The target is a DUF6081 family protein from Bacillales.

Target sequence: MNGSISFEISIRARTENTVPDDLYDGFVSLNLLDFSTGAALDFFAGNEKYASVYGILPFPGVEVPDSGQTKYFCIFTEEIDFKKREFNTYKIIYHRGKDEVVFLVNGKEVRKEANVPLKFNSFTVALGLMTEKDLSPEGSTSLHGQGIIGEWSPITITINE

Starting nanobody, numbered sequentially along the chain: QVQLQESGGGLVQAGGSLRLSCAASGSISPLKFQGWYRQAPGKQRELLASILGLDMPAYADSVKDRFTISRDNAKNTVYLQINSLKPEDTAVYYCNSLAPEDDDGLVDYWGQGTQVTVSS

The predicted pose of the binder on its target:
């Protein structure tokens, strides 16, 4: 089909004992994945900002477009018009015929990319959360006892021909 | 900078098993996308298994019935259980982690490898 498919969900992410404006210290996610092609479309939702995410992950058997040292995977962080620590509505639209992805937050388009090298034969929908950032010889920037509460609405999937 | 250290390799008879560990220190990607590769002498490095997020594993067809990847988030450690070993599994096994840069793209971080040698 050369139509489109959209995924819409409301998410509230609230962390404790984290750096509030550091998205990577804690977020709740919507993930759309195809393990056979490596295609990924995601929203990461933190306390004070969100990210729209798209790229190709190098799962076994996947050929990844590679320009040398880095792999195709984009994370676009934004905080404009974001309702901090409240429900926000996230929508991802994939237009198969145009190889185009559109990201919307609270009804507003925040990112649109045409001619992306993403191919979806199927969609695995995953809801996730992340609250522990990193460990280093100097220790973690996240404290023990940090937590995250993620709340997701039911997901709405719409197929347009 | 991320440092990955593999352990658990060694000499084992065919049919045996080993559990490889990959302990991370430093900044591990919030994506938590990690994998196990191997490279035999004179051959290209091949990806055997990956694990994404909390527990989304994927496997190369050649090993999916014998190898199991898992993660212990509390220890920031990824494991590879390798069973029913054959001499052709002899290789250096490498742990990998993918992490975003500040802007775009993912960058590979590699361990130094652990040798697995399977005798007949």
């Amino acid at each position: 089909m050369n139509g489109s498919i959209s995924f819409e969900i409301s998410i509230r992410a609230r962390t404790e004992n984290t750096v509030p404006d550091d998205l990577y210290d804690g977020f709740v996610s919507l993930n759309l994945l195809d393990f056979s092609t490596g295609a990924a479309l995601d929203f990461f939702a933190g306390n004070e900002k969100y990210a729209s995410v798209y790229g190709i992950l190098p799962f076994p058997g996947v050929e990844v477009p590679d320009s040398g040292q880095t792999k195709y995977f984009c994370i676009f962080t934004e905080e404009i018009d974001f309702k901090k620590r409240e429900f926000n509505t996230y929508k991802i639209i994939y237009h198969r015929g145009k190889d185009e992805v559109v990201f919307l937050v609270n009804g507003k388009e925040v990112r649109k990319e045409a001619n992306v090298p993403l191919k979806f034969n199927s969609f695995t929908v995953a809801l996730g959360l992340m609250t522990e950032k990193d460990l280093s010889p100097e220790g973690s920037t996240s404290l023990h006892g940090q937590g995250i509460i993620g709340e997701w609405s039911p997901i709405t999937i719409t197929i347009n021909e | 900078q991320v440092q990955l250290q593999e352990s658990g390799g060694g000499l084992v008879q065919a049919g045996g098993s080993l559990r490889l560990s990959c302990a991370a220190s430093g900044s591990i990607s919030p994506l938590k996308f990690q994998g196990w590769y191997r490279q035999a002498p004179g051959k290209q490095r091949e990806l055997l298994a990956s694990i994404l997020g909390l527990d989304m594993p994927a496997y190369a067809d050649s090993v999916k019935d014998r190898f199991t990847i898992s993660r212990d988030n509390a220890k920031n450690t990824v494991y590879l259980q390798i069973n029913s070993l054959k001499p052709e599994d002899t290789a250096v096994y490498y742990c990998n982690s993918l992490a975003p840069e500040d802007d775009d793209g993912l960058v590979d971080y590699w361990g130094q490898g652990t040798q697995v040698t399977v005798s007949s």

All structures and outcomes here are computed predictions, untested by experiment.

## Candidate 1

Applied to the starting nanobody, our first template, serine 29 to lysine, glycine 53 to tyrosine and proline 100 to leucine are together predicted to be binding-neutral. Where glycine makes no lasting contact, Tyr53 in CDR2 hydrogen-bonds to target Asp42 and rests against Phe44 and Met130. Leu100 keeps proline's contact with target Ile75, and Lys29 finds no partner. Binder Phe33 and Leu52 lose some packing, perhaps offsetting the gains. The template is unchanged.

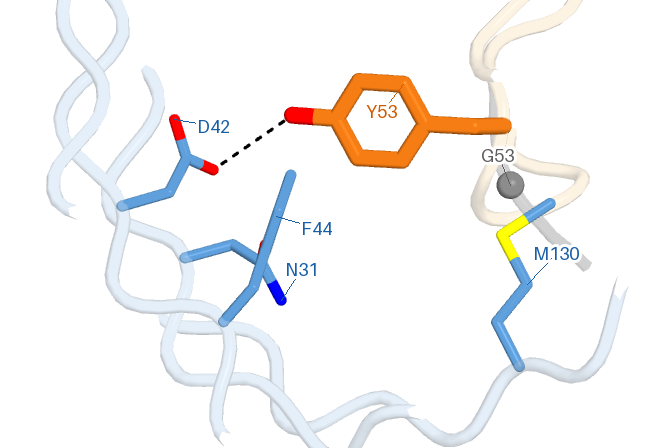
Glycine 53 to tyrosine, with the old residue gray, the new orange, and target Asn31, Asp42, Phe44 and Met130 blue. Only one of the repeated predictions is pictured each time, with dashes for its possible hydrogen bonds; only those that persist from model to model count as bonds in the text.

## Candidate 2

The variant with aspartate 108 to glutamate matches the template in predicted affinity. The longer CDR3 side chain keeps its charge but loses the salt bridge to target Lys71, suggesting that this bridge contributes little here. Asp108 stays.

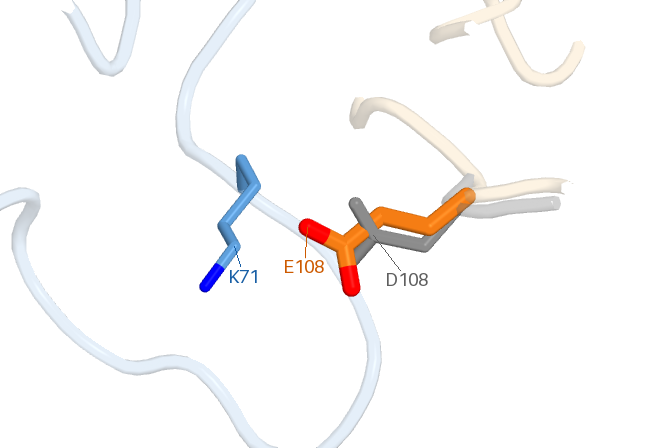
Aspartate 108 to glutamate beside target Lys71.

## Candidate 3

Under serine 50 to aspartate, tyrosine 59 to leucine and glycine 105 to proline, the interface is expected to become much weaker. No reliable pose emerges, so only the old contacts offer clues. Binder Gly105 forms a backbone hydrogen bond with target Phe73, which proline, rigid and lacking an amide hydrogen, could disrupt. Asp50 may also bring an unwelcome charge near target Phe59 and Pro60.

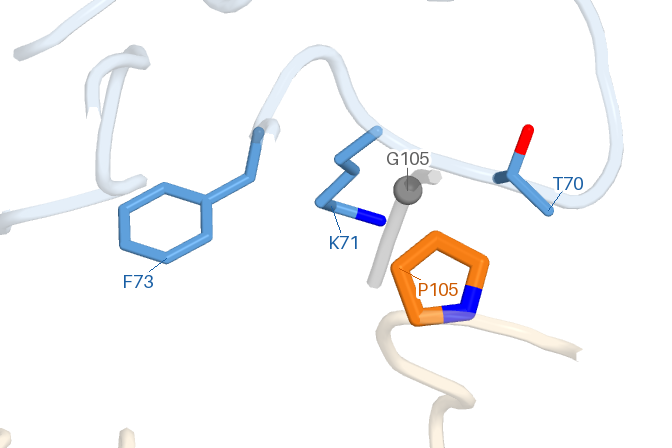
Glycine 105 to proline, overlaid on the template's pose, near target Thr70, Lys71 and Phe73.

## Candidate 4

Applied to the template, phenylalanine 33 to valine leaves predicted binding about the same. The smaller CDR1 residue still meets target Leu57 and Pro58 but no longer reaches Phe59. New contacts from binder Leu47 and Ser50 to target Pro58 may compensate. The ring appears dispensable, although valine is not adopted.

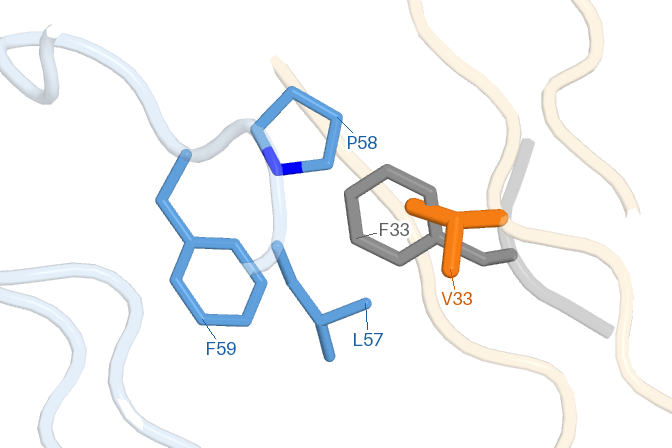
Phenylalanine 33 to valine beside target Leu57, Pro58 and Phe59.

## Candidate 5

The variant with leucine 52 to valine, alanine 58 to threonine and glycine 105 to leucine has far lower predicted affinity than the template. In CDR2, Val52 gives up target Leu33 and Leu57, though both it and Thr58 gain target Phe35. In CDR3, the backbone hydrogen bonds from positions 105 and 106 to target Phe73 and Lys71 disappear. Either the shorter side chain at 52 or the added bulk at 105 could be responsible.

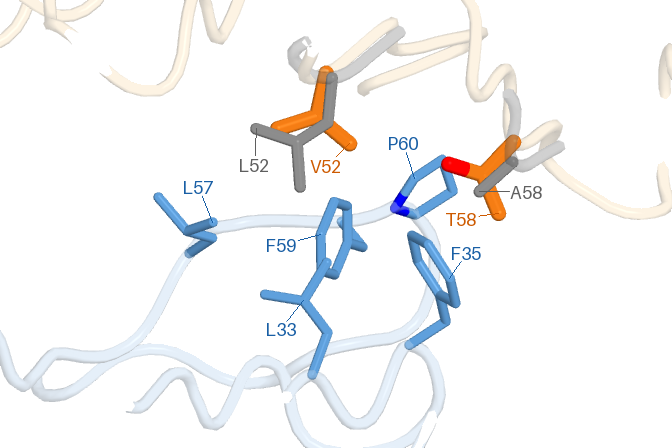
Leucine 52 to valine and alanine 58 to threonine among target Leu33, Phe35, Leu57, Phe59 and Pro60.

## Candidate 6

Under leucine 31 to asparagine, serine 50 to alanine and tyrosine 59 to leucine, the modelled interface becomes much weaker. The variant cannot be placed with confidence. In the template, Leu31 lies against target Phe44 and Phe73, while Ser50 and Tyr59 only graze the surface. A polar amide probably suits that aromatic patch poorly, although Leu59, shared with candidate 3, is also suspect.

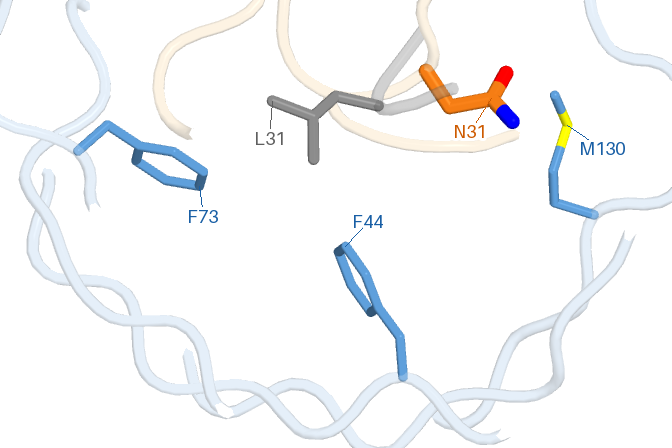
Leucine 31 to asparagine, overlaid on the template's pose, near target Phe44, Phe73 and Met130.

## Candidate 7

Applied to the template, leucine 52 to isoleucine, glycine 53 to tyrosine and proline 100 to leucine are predicted to favor binding. Tyr53 supplies what glycine cannot: a hydrogen bond to target Asp42 and a ring against Phe44, Leu57 and Phe73. Ile52 retains target Leu57 and Phe59, and Leu100 retains target Ile75.

Candidate 1 also carries Tyr53 and Leu100, so the difference lies in gaining Ile52, keeping Ser29, or both. All three substitutions pass into the new template.

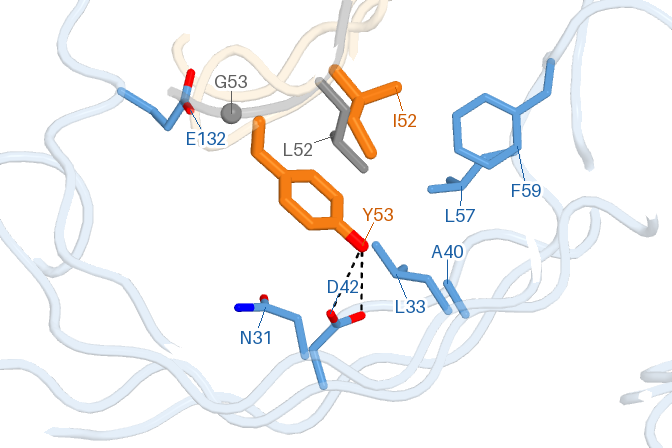
Glycine 53 to tyrosine and leucine 52 to isoleucine near target Leu33, Asp42, Leu57 and Phe59.

## Candidate 8

With aspartate 55 to valine, proline 57 to methionine and leucine 106 to tyrosine, predicted affinity falls far below the template's. No dependable pose is available to explain why. Tyrosine may not fit where binder Leu106 meets target Phe73. Binder Asp55 and Pro57 have little contact to lose, but they may help shape CDR2.

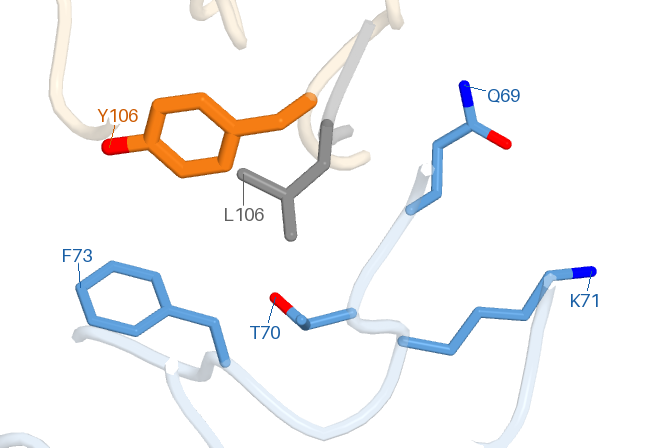
Leucine 106 to tyrosine, overlaid on the template's pose, near target Gln69, Thr70, Lys71 and Phe73.

## Candidate 9

Under serine 27 to threonine, the interface is expected to become neither stronger nor weaker. This CDR1 position loses its hydrogen bond to the backbone of target Leu135 and merely brushes Asp134 and Ser136. The bond therefore seems of little value, and the template stands.

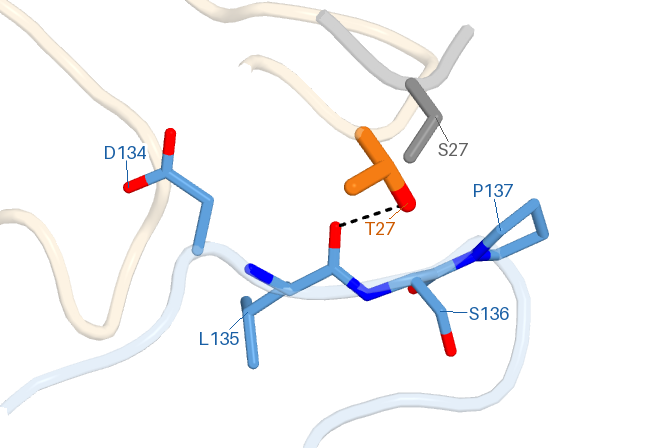
Serine 27 to threonine beside target Asp134, Leu135, Ser136 and Pro137.

## Candidate 10

Applied to the template, isoleucine 28 to tyrosine, tyrosine 53 to asparagine and tyrosine 59 to histidine are predicted to disfavor binding strongly. Asn53 reaches target Asn31 and Met130 but abandons the Asp42 hydrogen bond and the surrounding aromatic patch. Tyr28 settles against target Ser136, His59 remains peripheral, and the whole binder shifts. Losing the ring at 53 is a plausible cause, though it is not tested alone.

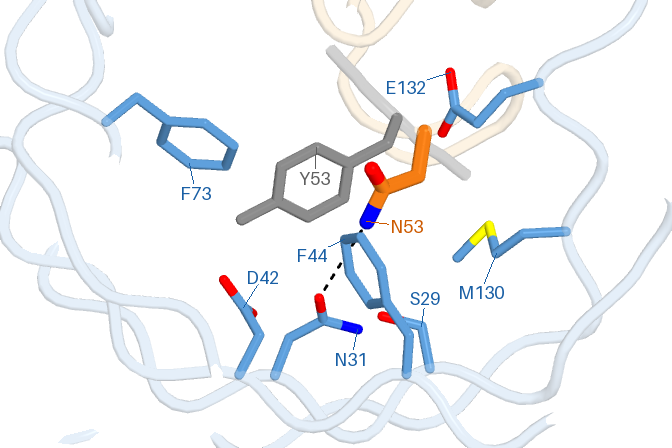
Tyrosine 53 to asparagine among target Asn31, Asp42, Phe44, Phe73 and Met130.

## Candidate 11

The variant with isoleucine 28 to valine has higher predicted affinity than the template. Valine sits against target Asp134, which isoleucine only skims. Farther away, binder Asp103 and Gly105 gain backbone hydrogen bonds with target Ile75 and Phe73, while binder Ser27 loses its bond. The smaller side chain may let the loops settle more comfortably in this pose. Val28 joins the template.

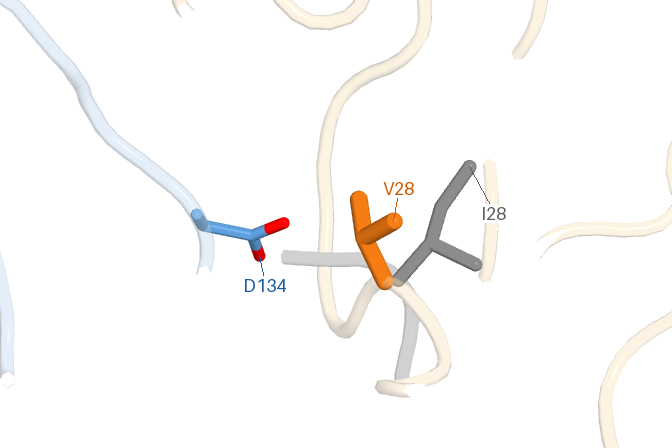
Isoleucine 28 to valine beside target Asp134.

## Candidate 12

Under valine 28 to isoleucine, lysine 32 to tyrosine and phenylalanine 33 to leucine, the modelled interface becomes stronger. The pose shifts, and position 32 trades a salt bridge with target Asp134 for the site previously held by binder Tyr53, bonding to target Asp42 and lying against Phe44, Leu57 and Phe73. Tyr53 moves to target Phe27 and Met130, with hydrogen bonds to target Ser29 and Asn31. Binder Leu33 meets target Pro58 and Phe59, where phenylalanine met Leu57 and Phe73.

Each tyrosine now has nonpolar and polar partners, which may explain the gain, though no substitution is isolated. This candidate becomes the template, with isoleucine restored at 28.

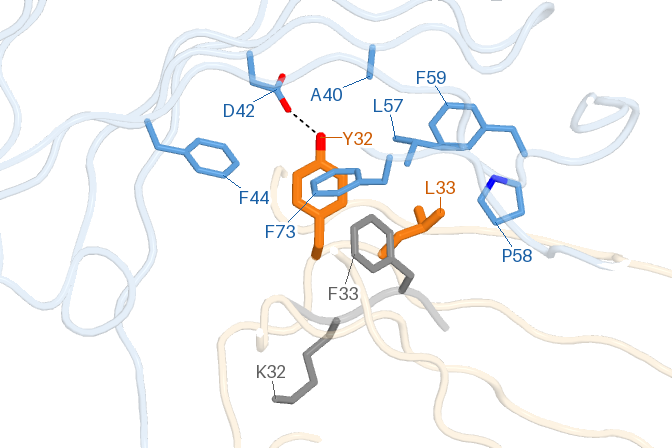
Lysine 32 to tyrosine and phenylalanine 33 to leucine among target Asp42, Phe44, Leu57, Pro58, Phe59 and Phe73.

## Candidate 13

Applied to the template, isoleucine 28 to asparagine is predicted to be binding-neutral. Glancing contacts with target Glu132 and Lys133 give way to contact with Leu143. In this pose the position apparently need not be hydrophobic. Ile28 is retained.

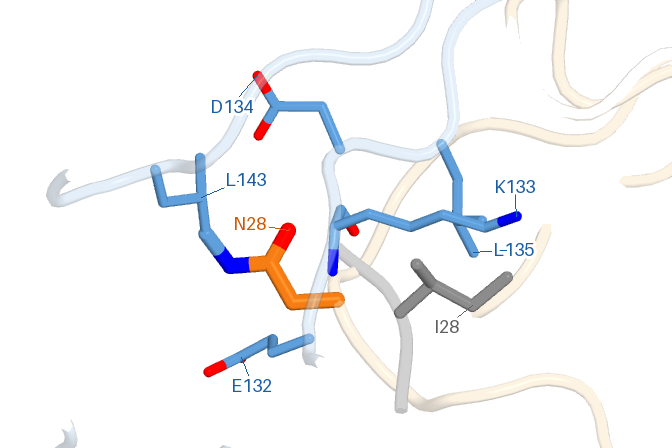
Isoleucine 28 to asparagine near target Glu132, Lys133 and Leu143.

## Candidate 14

The variant with tyrosine 53 to arginine, aspartate 104 to isoleucine and glycine 105 to alanine has lower predicted affinity than the template. Arg53 keeps target Met130 and forms a salt bridge with Glu132, but loses target Phe27, Ser29 and Asn31. Ile104 gains a backbone hydrogen bond with target Ile75, Ala105 stays marginal, and binder Leu106 releases target Lys71. The new polar contacts seem not to repay these losses.

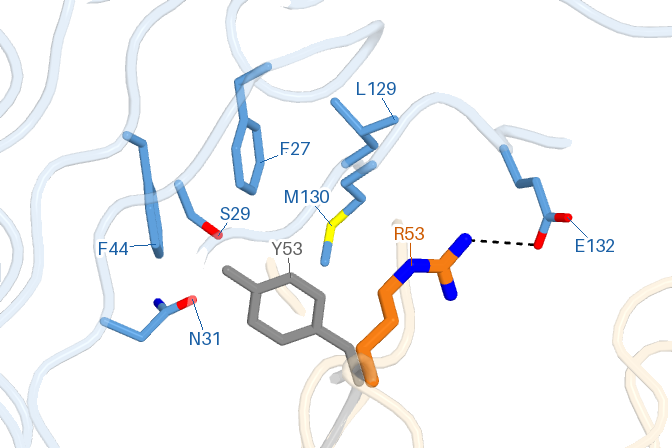
Tyrosine 53 to arginine among target Phe27, Ser29, Asn31, Met130 and Glu132.

## Candidate 15

Under isoleucine 28 to leucine, the interface is expected to hold about the same strength. Leucine reaches target Leu135 instead of brushing Glu132 and Lys133. As with asparagine, an added contact here brings no evident benefit, and the template stands.

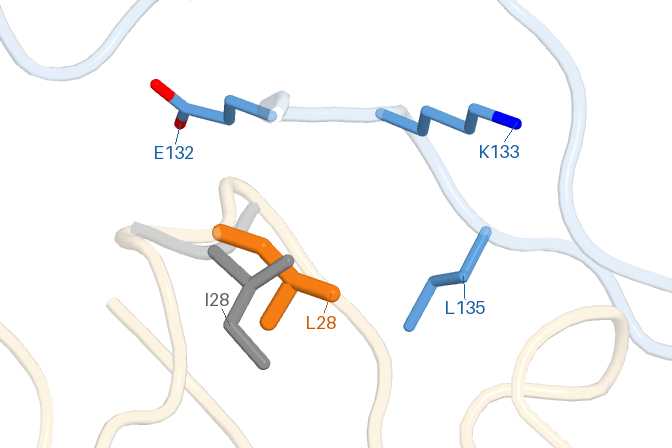
Isoleucine 28 to leucine near target Glu132, Lys133 and Leu135.

## Candidate 16

Applied to the template, isoleucine 52 to valine, leucine 54 to aspartate and leucine 106 to glycine are predicted to disfavor binding. Asp54 loses leucine's contacts with target Asn31 and Ala126. Gly106 preserves the backbone hydrogen bond to target Lys71 but has no side chain to lay against Lys71 and Phe73. Since Val52 keeps target Leu33 and adds Phe59, the missing leucines are the likelier cause.

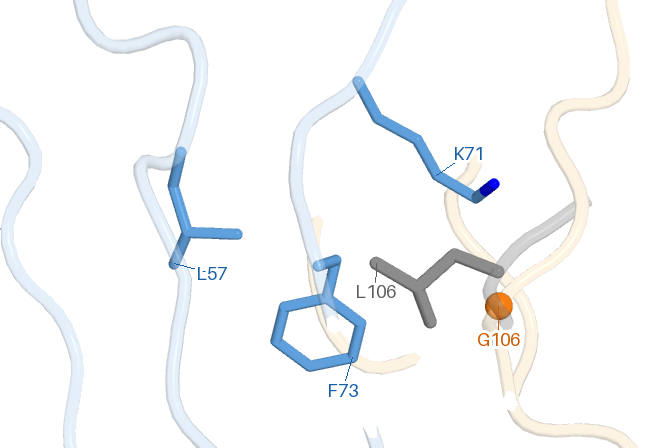
Leucine 106 to glycine beside target Leu57, Lys71 and Phe73.

## Candidate 17

With serine 27 to aspartate, tyrosine 53 to glutamate and leucine 106 to isoleucine, predicted affinity decreases relative to the template. Of tyrosine's partners, Glu53 keeps only target Met130. Ile106 holds target Phe73 but loses Lys71, and binder position 27 stays out of contact. Both a charge beside nonpolar surface at 53 and altered branching at 106 could contribute.

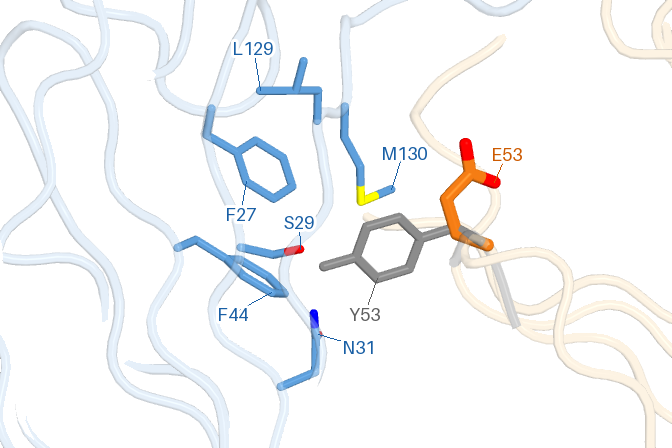
Tyrosine 53 to glutamate among target Phe27, Ser29, Asn31 and Met130.

## Candidate 18

Under tyrosine 32 to methionine, leucine 98 to arginine and glycine 105 to leucine, the modelled interface becomes much weaker. The binder shifts, and Met32 keeps none of tyrosine's contacts around target Asp42. Arg98 retains target Pro58 but leaves Lys71, possibly through charge repulsion, while Leu105 only grazes target Thr70. Any of these changes could matter.

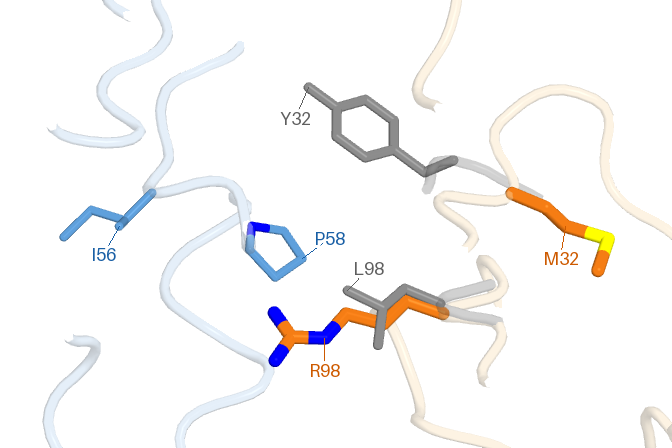
Tyrosine 32 to methionine and leucine 98 to arginine near target Ile56 and Pro58, with the template overlaid on the new pose.

## The resulting design

Candidate 12 is the best overall, with a confidently modelled interface and far better predicted binding than the starting nanobody. It carries lysine 32 to tyrosine, phenylalanine 33 to leucine, leucine 52 to isoleucine, glycine 53 to tyrosine and proline 100 to leucine.

Final sequence: QVQLQESGGGLVQAGGSLRLSCAASGSISPLYLQGWYRQAPGKQRELLASIIYLDMPAYADSVKDRFTISRDNAKNTVYLQINSLKPEDTAVYYCNSLALEDDDGLVDYWGQGTQVTVSS

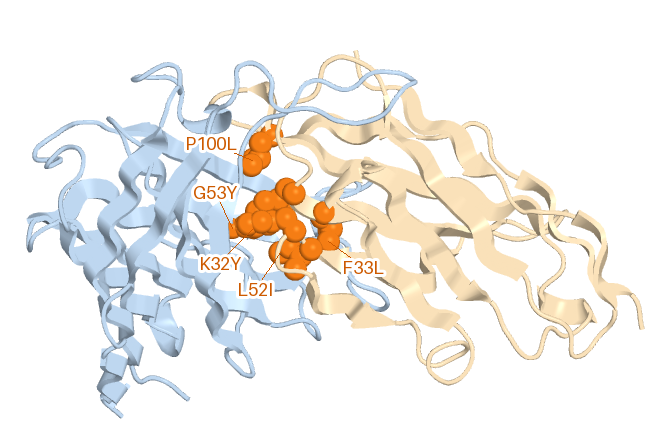
The final complex, with the target pale blue, the binder pale orange and side chains that differ from the start as orange spheres.

The predictions favor a binder that covers this target's nonpolar surface while satisfying the polar groups within it. Tyrosine does both at position 32, facing target Asp42, Phe44, Leu57 and Phe73, and at 53, facing target Phe27, Ser29, Asn31 and Met130. Around them, the favored design places aliphatic side chains at binder positions 33, 47 and 98 against the target's Pro58 loop, at 52 and 54 against its strands, and at 100 and 106 against its Phe73.

Binder positions 27 and 108 tolerate conservative changes, and 28 accepts asparagine or leucine in the final pose. The predictions discourage replacing Tyr32, Tyr53, Tyr59, Gly105 or Leu106, or putting charge at 54 or 98, although each warning rests on substitutions made in combination.